A minibinder against bacterial peptide deformylase

The binder covers a mixed surface on peptide deformylase, the enzyme that removes the formyl group from newly made bacterial proteins. The site spans strands that present a phenylalanine and several small residues, along with neighboring loops and helices rich in charged side chains.

Target sequence: MSIRGIHLLGSPVLREAGPPVAVVDDEVRQFVADLFETMEAARGVGLAANQVGVARRIAVVDAEGERFAMINPRIVEASGKDTAGEGCLSIPEYFADVTRPERIILEALDEQGVLFRRELAGLPARAVQHEIDHLDGILFLDHLSLLKRQRLLAKWKKEHAGDPSYVQPPQTAEAESS

Starting binder sequence: DDDDEYNDLARELRKAIRRGEDDAVIAARARRLGRRMGEQGNSVDLLRYFLTYFKKAGNTRLTAVAKEVIAQVEAARQ

The predicted pose of the binder on its target:
């Protein structure tokens, strides 16, 4: 297992919609393990492949007892609405309200290639929807009004000017300070 | 537009964590965030995110603070 660098807002891969996984094999399982390790190091509730520079339809979630990988995920049902603040490991320290379905039914493959369904609500449901957006090249700021998006982007540009790599280590012991 | 004020408080809380401020200061910021969310009737999902963060960091004091704040906000909304 290895910790991977997290791509920040501005990195082109965050806007890519990668292909589905054709075969769930040992390379996919190792990559899923890397996603879990990277998410844990960043103390996140979810992490998508795009956020580590890989445009594949793979993500992991660990929120309020719901811990799983989702390969080729799709939401087959959604209902209700809930509005809450969201943050993103690729847009650190920025939060804004996003309205999403409150309840979903998720269908995906696990890391053994076995199809599963989960009914989710609350934070786990929000996390899943957030991560699936990443796989489609969608960021939470895309859900904001134009004015709120412009304000966030202005603050972001001011605080992150001059970082051409758009990649940083997870916020862990190795990236604790600063 | 003041509908995102608690998100600005969340941003300041997250910055304090990154800067390595004392746990007492971080706890006070978490309590301020919770008070604002309770006053405005916001969903506690953002506080649950911070709870998860503190748990994964192994910080038992801040984990306890986050649990306490969430419970108070949820009880006030019942």
């Amino acid at each position: 297992m290895s910790i991977r660098g997290i791509h920040l807002l501005g990195s082109p891969v965050l806007r890519e919609a990668g292909p589905p996984v054709a075969v769930v094999d040992d390379e996919v399982r190792q990559f899923v393990a890397d996603l879990f390790e990277t998410m844990e190091a960043a103390r996140g509730v979810g992490l998508a492949a795009n956020q580590v520079g890989v445009a594949r339809r793979i993500a992991v979630v660990d929120a309020e007892g719901e811990r799983f990988a989702m390969i080729n995920p799709r939401i087959v049902e959604a209902s209700g609405k809930d509005t809450a603040g969201e943050g993103c490991l690729s847009i650190p320290e920025y939060f804004a309200d996003v309205t999403r379905p409150e309840r979903i039914i998720l269908e995906a493959l696990d890391e053994q290639g076995v199809l599963f369904r989960r009914e989710l609500a609350g934070l786990p449901a929000r996390a899943v929807q957030h991560e699936i957006d990443h796989l489609d090249g969608i960021l939470f700021l895309d859900h904001l009004s134009l004015l709120k998006r412009q304000r966030l982007l202005a603050k972001w540009k001011k605080e992150h000017a001059g970082d051409p790599s758009y990649v940083q280590p997870p916020q862990t012991a190795e990236a604790e300070s600063s | 537009d003041d509908d995102d004020e608690y998100n600005d408080l969340a941003r300041e809380l997250r910055k304090a964590i990154r800067r390595g401020e004392d746990d007492a200061v971080i706890a006070a910021r978490a309590r301020r965030l919770g008070r604002r969310m309770g006053e405005q009737g916001n969903s506690v999902d953002l506080l649950r995110y911070f709870l998860t963060y503190f748990k994964k960091a192994g910080n038992t004091r801040l984990t306890a603070v986050a649990k306490e704040v969430i419970a108070q906000v949820e009880a006030a909304r019942q």

The 78-residue binder meets this surface with its first and third helices, which converge on target Phe95. All structures and binding changes described here are a computational model's predictions, and none has been observed experimentally. Each trial makes one replacement in the working design, the best version so far, beginning with the starting sequence.

Trial 1. K56F replaces a lysine in binder helix 3 that forms salt bridges with target Glu40 and Asp62, lies against Arg43 and hydrogen-bonds to the Gly44 backbone. As modeled, the replacement appears to impair binding severely. The variant cannot be placed on the target reliably, so its contacts are unknown. A phenyl ring offers neither a charge nor a hydrogen-bond donor, which probably makes it a poor match for this acidic spot. Lys56 stays.

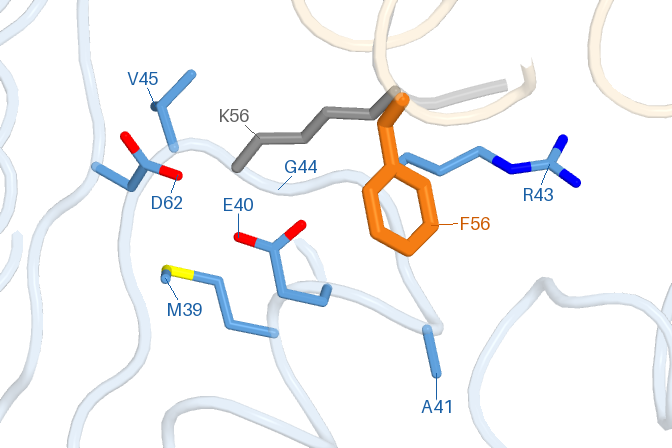
K56F laid onto the earlier design's pose near target Glu40, Arg43, Gly44 and Asp62, with the old side chain gray, the new one orange and target residues blue. The close-ups each come from a single predicted structure, whose polar contacts are dashed; the text counts only contacts that most of the models share.

Trial 2. R14N shortens a helix 1 side chain that rests against target Glu93 and Phe95. Its effect on this binder is to lower predicted affinity. Asn14 still meets Phe95 but no longer reaches Glu93, and a new contact between binder Tyr49 and target Val45 does not make up the difference. Asparagine may be too short and polar to cover this patch. The working design keeps Arg14.

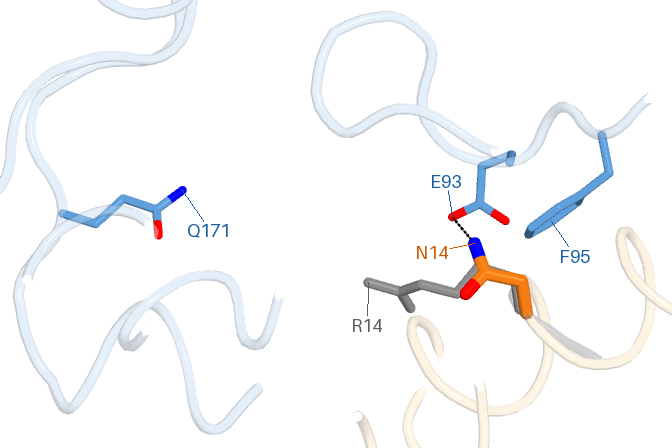
R14N with target Glu93, Phe95 and Gln171.

Trial 3. L46S puts serine in place of a helix 3 leucine that sits against target Gly85 and Phe95. In this variant, computed recognition of the target is far poorer, and no trustworthy arrangement of the complex emerges. Glycine has no side chain, so the leucine plausibly fills the space above it and beside the phenyl ring. A small, polar serine would leave that space open. Leu46 is retained.

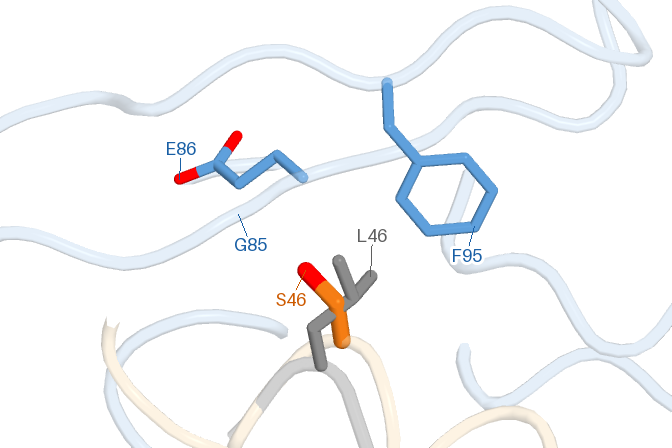
L46S with target Gly85, Glu86 and Phe95.

Trial 4. R14M exchanges the binder arginine lying on target Glu93 and Phe95 for methionine. On this prediction, the replacement would make binding stronger. Met14 keeps both neighbors, while binder Arg18 gains a contact with target Gln171 and binder Tyr49 with target Val45. The Tyr49 contact also appears with asparagine, so it is unlikely to explain the gain alone. The position seems to need reach and nonpolar surface more than charge. R14M enters the working design.

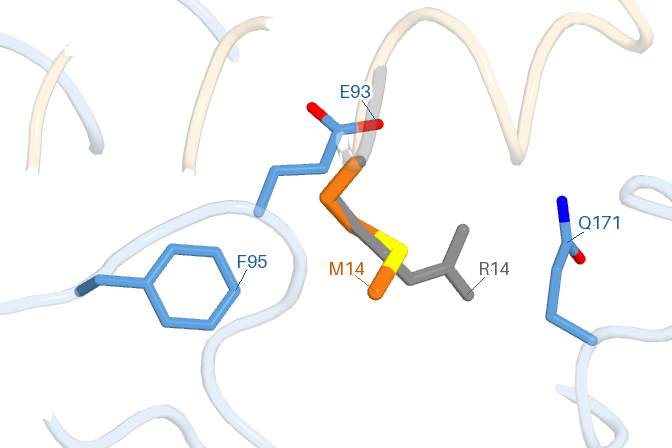
R14M with target Glu93, Phe95 and Gln171.

Trial 5. K56N substitutes a short, neutral amide for the binder lysine that engages target Glu40, Arg43, Gly44 and Asp62. The predicted consequence for complex formation is a loss. Asn56 only grazes Arg43 and Gly44, the salt bridges are gone, and binder Ser43 loses a hydrogen bond to target Asp82. Taken with the phenylalanine result, this suggests that the site needs a positive charge on a long arm. Lys56 stays.

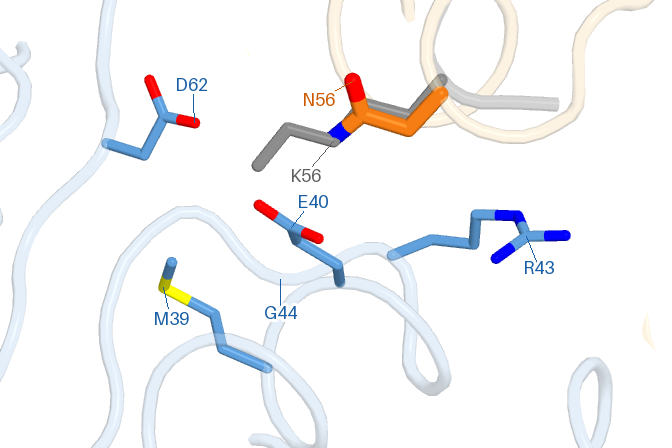
K56N with target Glu40, Arg43, Gly44 and Asp62.

Trial 6. R11Y replaces a helix 1 arginine that lies along target Glu93 and Tyr94, hydrogen-bonds to Tyr94 and forms a salt bridge with Glu159. The modeled replacement appears to impair binding. Tyr11 touches target Glu93, Tyr94, Lys155 and Glu159, but the Tyr94 hydrogen bond disappears and the salt bridge gives way to a hydrogen bond with Glu159. Broader contact apparently cannot repay those losses, even with a new salt bridge from binder Lys15 to target Glu93. Arg11 is kept.

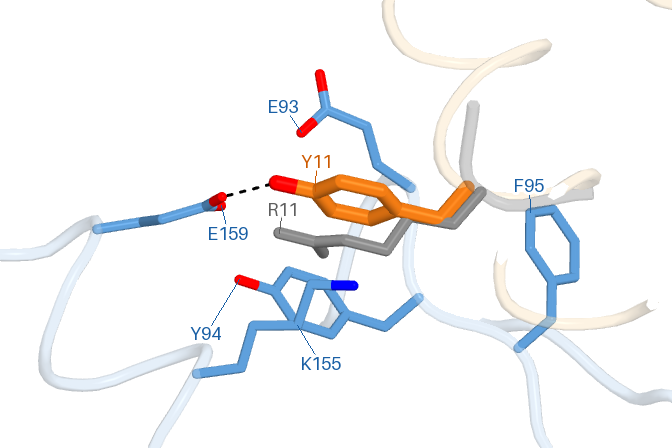
R11Y with target Glu93, Tyr94, Lys155 and Glu159.

Trial 7. Y53R changes a helix 3 tyrosine that leans on target Arg43. It leaves predicted affinity about where it was. Arg53 also lies against Arg43 and adds a hydrogen bond to the target Ala42 backbone. Nearby, binder Lys56 gains packing against target Asp62, while binder Ala57 loses touch with target Arg43. These gains and losses may roughly cancel, and the working design keeps Tyr53.

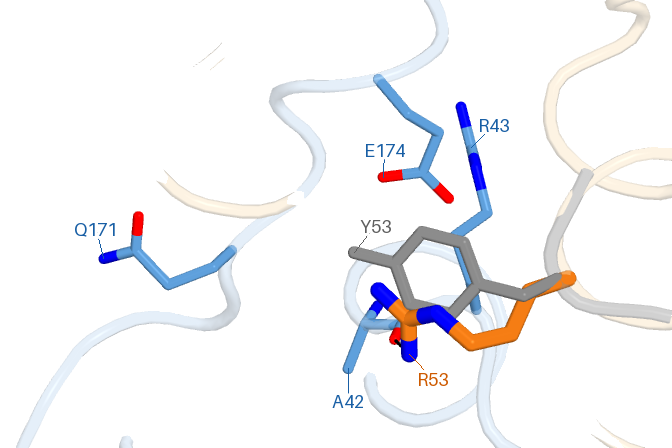
Y53R with target Ala42, Arg43, Gln171 and Glu174.

Trial 8. D2E lengthens an acidic residue at the start of binder helix 1 that has no lasting contact with the target. In this variant, predicted recognition is essentially intact. Glu2 makes no lasting contact either, so a replacement that preserves the charge presumably has little to act on. Asp2 remains.

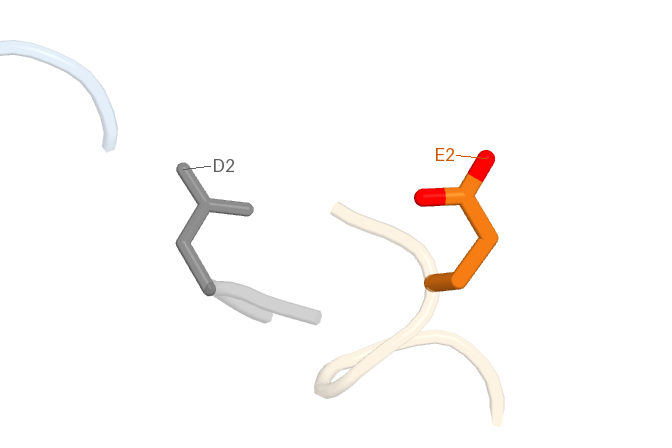
D2E with the old binder laid onto the new pose and no target residue near enough to draw.

Trial 9. L46N swaps the binder leucine on target Gly85 and Phe95 for a polar residue of similar size. According to the prediction, binding would become much weaker. Asn46 touches Gly85 and hydrogen-bonds to its backbone, but gives up Phe95. Binder Ser43 also loses its bond to target Asp82, and binder Arg48 parts from target Glu64. Nonpolar contact with the phenyl ring seems to matter more than an added hydrogen bond, perhaps because it seats this end of helix 3. Leu46 stays.

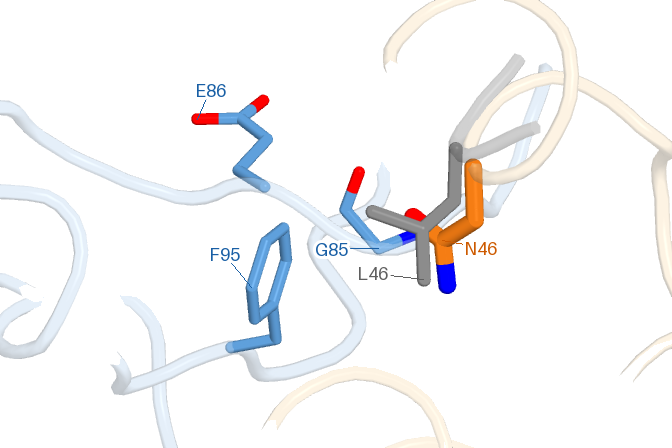
L46N with target Gly85, Glu86 and Phe95.

Trial 10. Y6R replaces a helix 1 tyrosine that rests on target Asp97 and hydrogen-bonds to both Asp97 and the Gly85 backbone. The computed result is a loss in binding. Arg6 forms a salt bridge with Asp97 but lacks the tyrosine's packing and its link to Gly85. Binder Asn7 meanwhile trades its contacts with target Ala96 and Asp97 for a hydrogen bond to the Phe95 backbone. The new charge pair likely costs a better-fitted network. Tyr6 is retained.

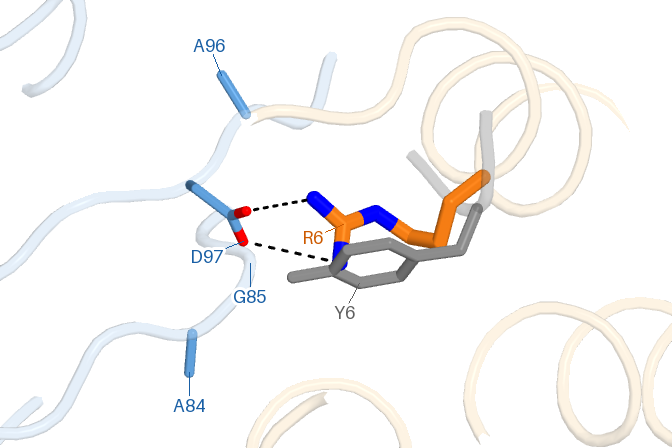
Y6R with target Ala84, Gly85, Ala96 and Asp97.

Trial 11. D45L replaces a helix 3 aspartate that touches target Ala84, forms a salt bridge with Arg126 and sits near the like charge of Asp82. In the model, this appears to enhance binding. Leu45 gives up the salt bridge and settles against target Ala84, Gly122 and Leu123, while binder Arg48 loses its packing against target Glu64. Covering a nonpolar patch and relieving repulsion may both contribute, though this trial cannot separate them. D45L joins R14M in the working design.

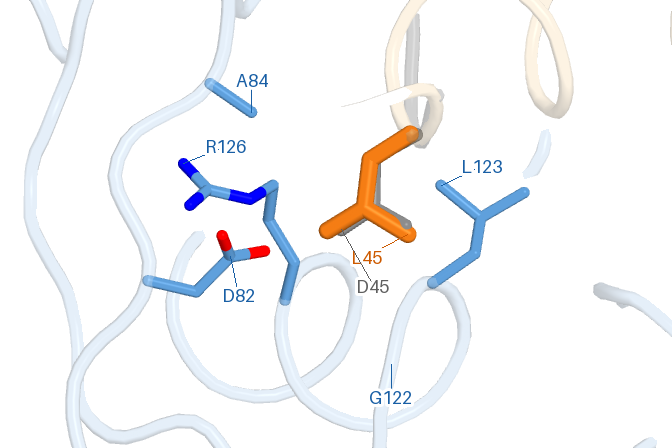
D45L with target Asp82, Ala84, Gly122, Leu123 and Arg126.

Trial 12. S43R enlarges a binder loop serine that hydrogen-bonds to target Asp82. The replacement lowers the binder's expected affinity. The new arginine forms a salt bridge with Asp82, but binder Tyr6 loses its hydrogen bond to the target Gly85 backbone. A compact hydroxyl may suit this gap better than a long, flexible side chain, even one of complementary charge. Ser43 stays.

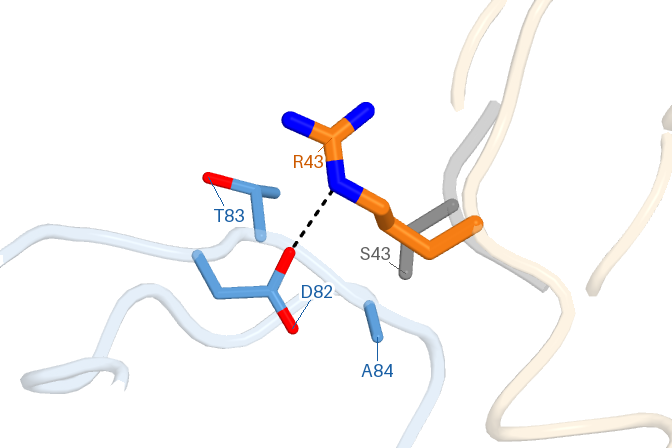
S43R with target Asp82, Thr83 and Ala84.

Trial 13. D3H changes a helix 1 aspartate that, in the working design, lies against the similarly charged target Asp97. Modeled recognition of the target is about the same in this variant. His3 only brushes Asp97, and binder Lys56 loses its packing against target Glu40. Any relief of repulsion may be offset by lost contact, or may simply count for little at the end of the helix. Asp3 is kept.

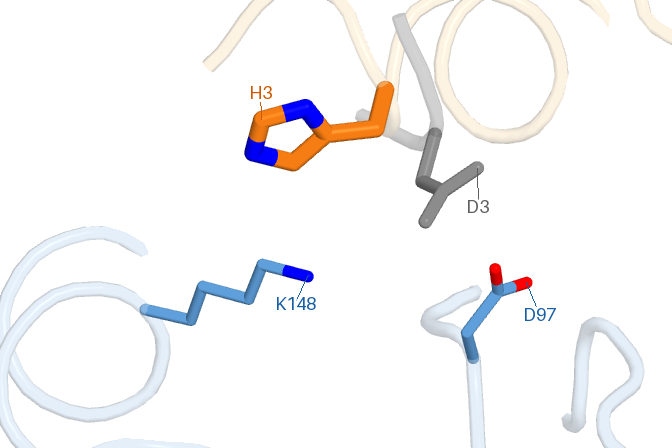
D3H with target Asp97 and Lys148.

Trial 14. L46Y introduces an aromatic ring where the binder leucine meets target Gly85 and Phe95. On this prediction, binding would be far weaker. Tyr46 still touches both residues, but binder Tyr49 and Phe50 come away from Phe95, and binder Tyr6 loses its bond to the Gly85 backbone. The larger side chain probably holds its neighbors off the target. With the serine and asparagine results, this points to a need for both nonpolar character and moderate size. Leu46 remains.

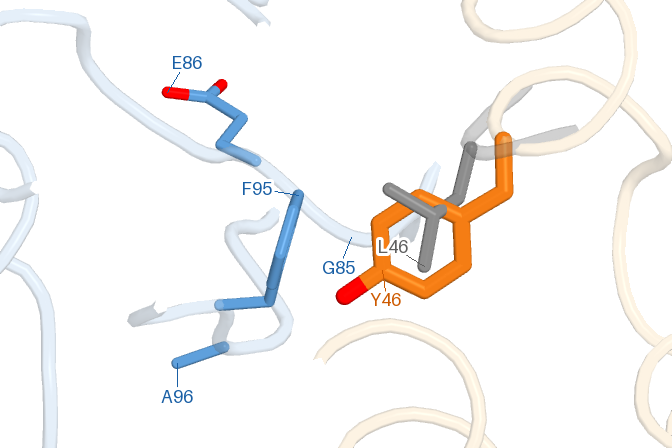
L46Y with target Gly85, Glu86, Phe95 and Ala96.

Trial 15. Y53R again replaces the binder tyrosine resting on target Arg43, now in a design that carries Leu45. The prediction shows no appreciable difference in complex formation. Arg53 keeps the Arg43 contact and hydrogen-bonds to the target Ala42 backbone, while binder Lys56 shifts its packing from target Glu40 to Asp62. Either long side chain seems able to cover this spot, and the added bond may be balanced by bringing positive charges together. Tyr53 stays.

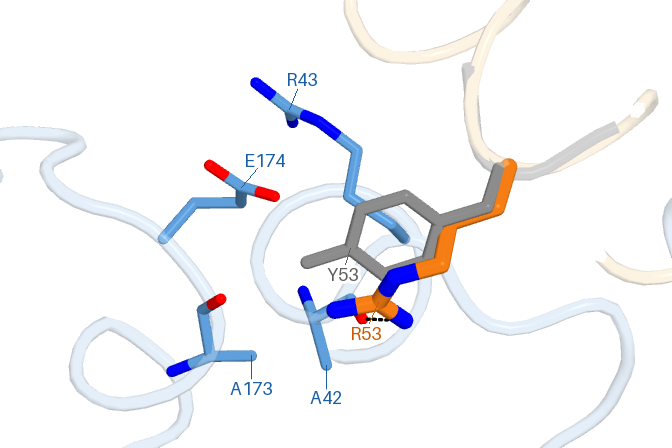
Y53R with target Ala42, Arg43, Ala173 and Glu174.

Trial 16. A10V adds bulk to a helix 1 alanine that sits against target Phe95. As modeled, it appears to weaken binding. Val10 still touches the ring, and binder Tyr6 and Met14 gain contacts with target Phe95 and Tyr94, respectively. However, Tyr6 loses its bond to target Gly85, binder Asp4 loses a salt bridge with target Lys148, and binder Arg11 ends up near the positive target Lys155. The branched side chain may nudge helix 1 out of its preferred seat. Ala10 is retained.

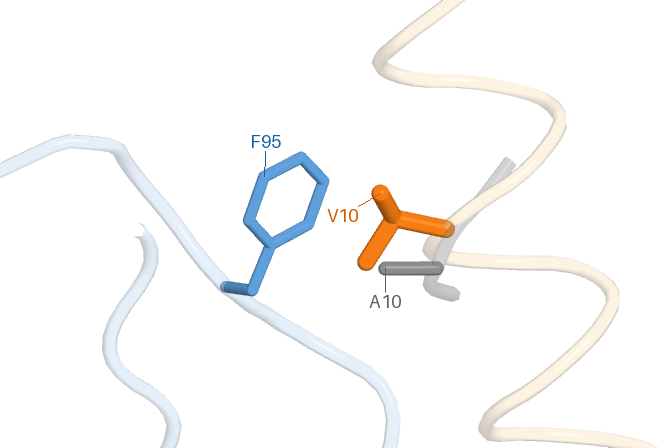
A10V with target Phe95.

Trial 17. S43V puts valine in place of the binder loop serine that hydrogen-bonds to target Asp82. It sharply lowers predicted affinity. Val43 has no persistent contact with the target, binder Asp4 loses its salt bridge with target Lys148, and binder Lys56 shifts its packing from target Glu40 to Asp62. Valine's side chain cannot donate a hydrogen bond, which likely leaves the loop untethered. Ser43 stays.

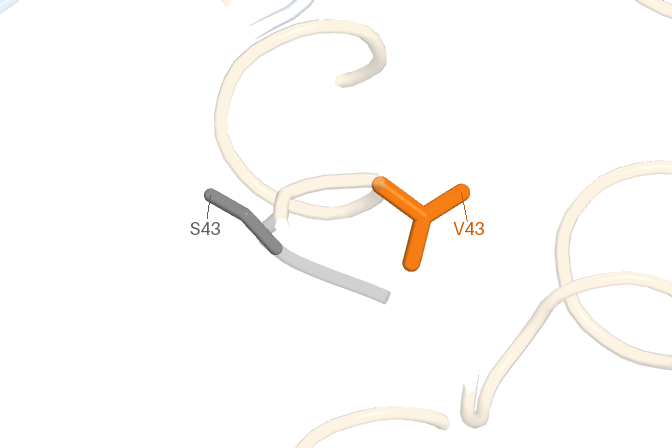
S43V with the old binder laid onto the new pose and no target residue near enough to draw.

The best design overall carries R14M and D45L. It is predicted to bind far better than the starting design, and its interface is modeled with confidence.

Final binder sequence: DDDDEYNDLARELMKAIRRGEDDAVIAARARRLGRRMGEQGNSVLLLRYFLTYFKKAGNTRLTAVAKEVIAQVEAARQ

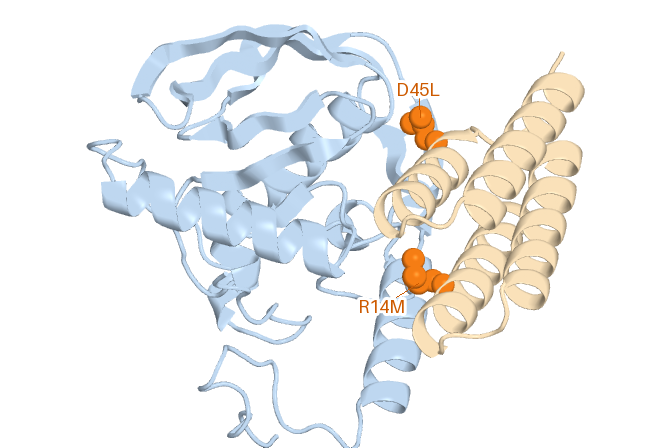
The whole final complex, with the target pale blue, the binder pale orange and the side chains changed by R14M and D45L as orange spheres.

The predictions favor a binder that fits closely around target Phe95. Binder Leu46 is especially sensitive, since smaller, polar and aromatic alternatives all fare much worse. Position 10 favors alanine over the bulkier valine, and position 14 favors a long side chain that also reaches target Glu93, with methionine the best of those tried. Binder Asn7, Tyr49 and Phe50 complete this cluster, although no trial tests them directly. At position 45, leucine against target Ala84 and Leu123 is preferred to an acid beside target Asp82.

Around that center, the predictions favor specific polar partners on the binder: Lys56 for target Glu40 and Asp62, Arg11 for target Tyr94 and Glu159, Tyr6 for target Gly85 and Asp97, and the small hydroxyl of Ser43 for target Asp82. Binder positions 2, 3 and 53 tolerate the replacements tried without benefiting from them. The changes to avoid are crowding or uncovering target Phe95, removing the positive charge at binder position 11 or 56, and giving up the hydrogen bonds of Tyr6 or Ser43, even in exchange for a salt bridge.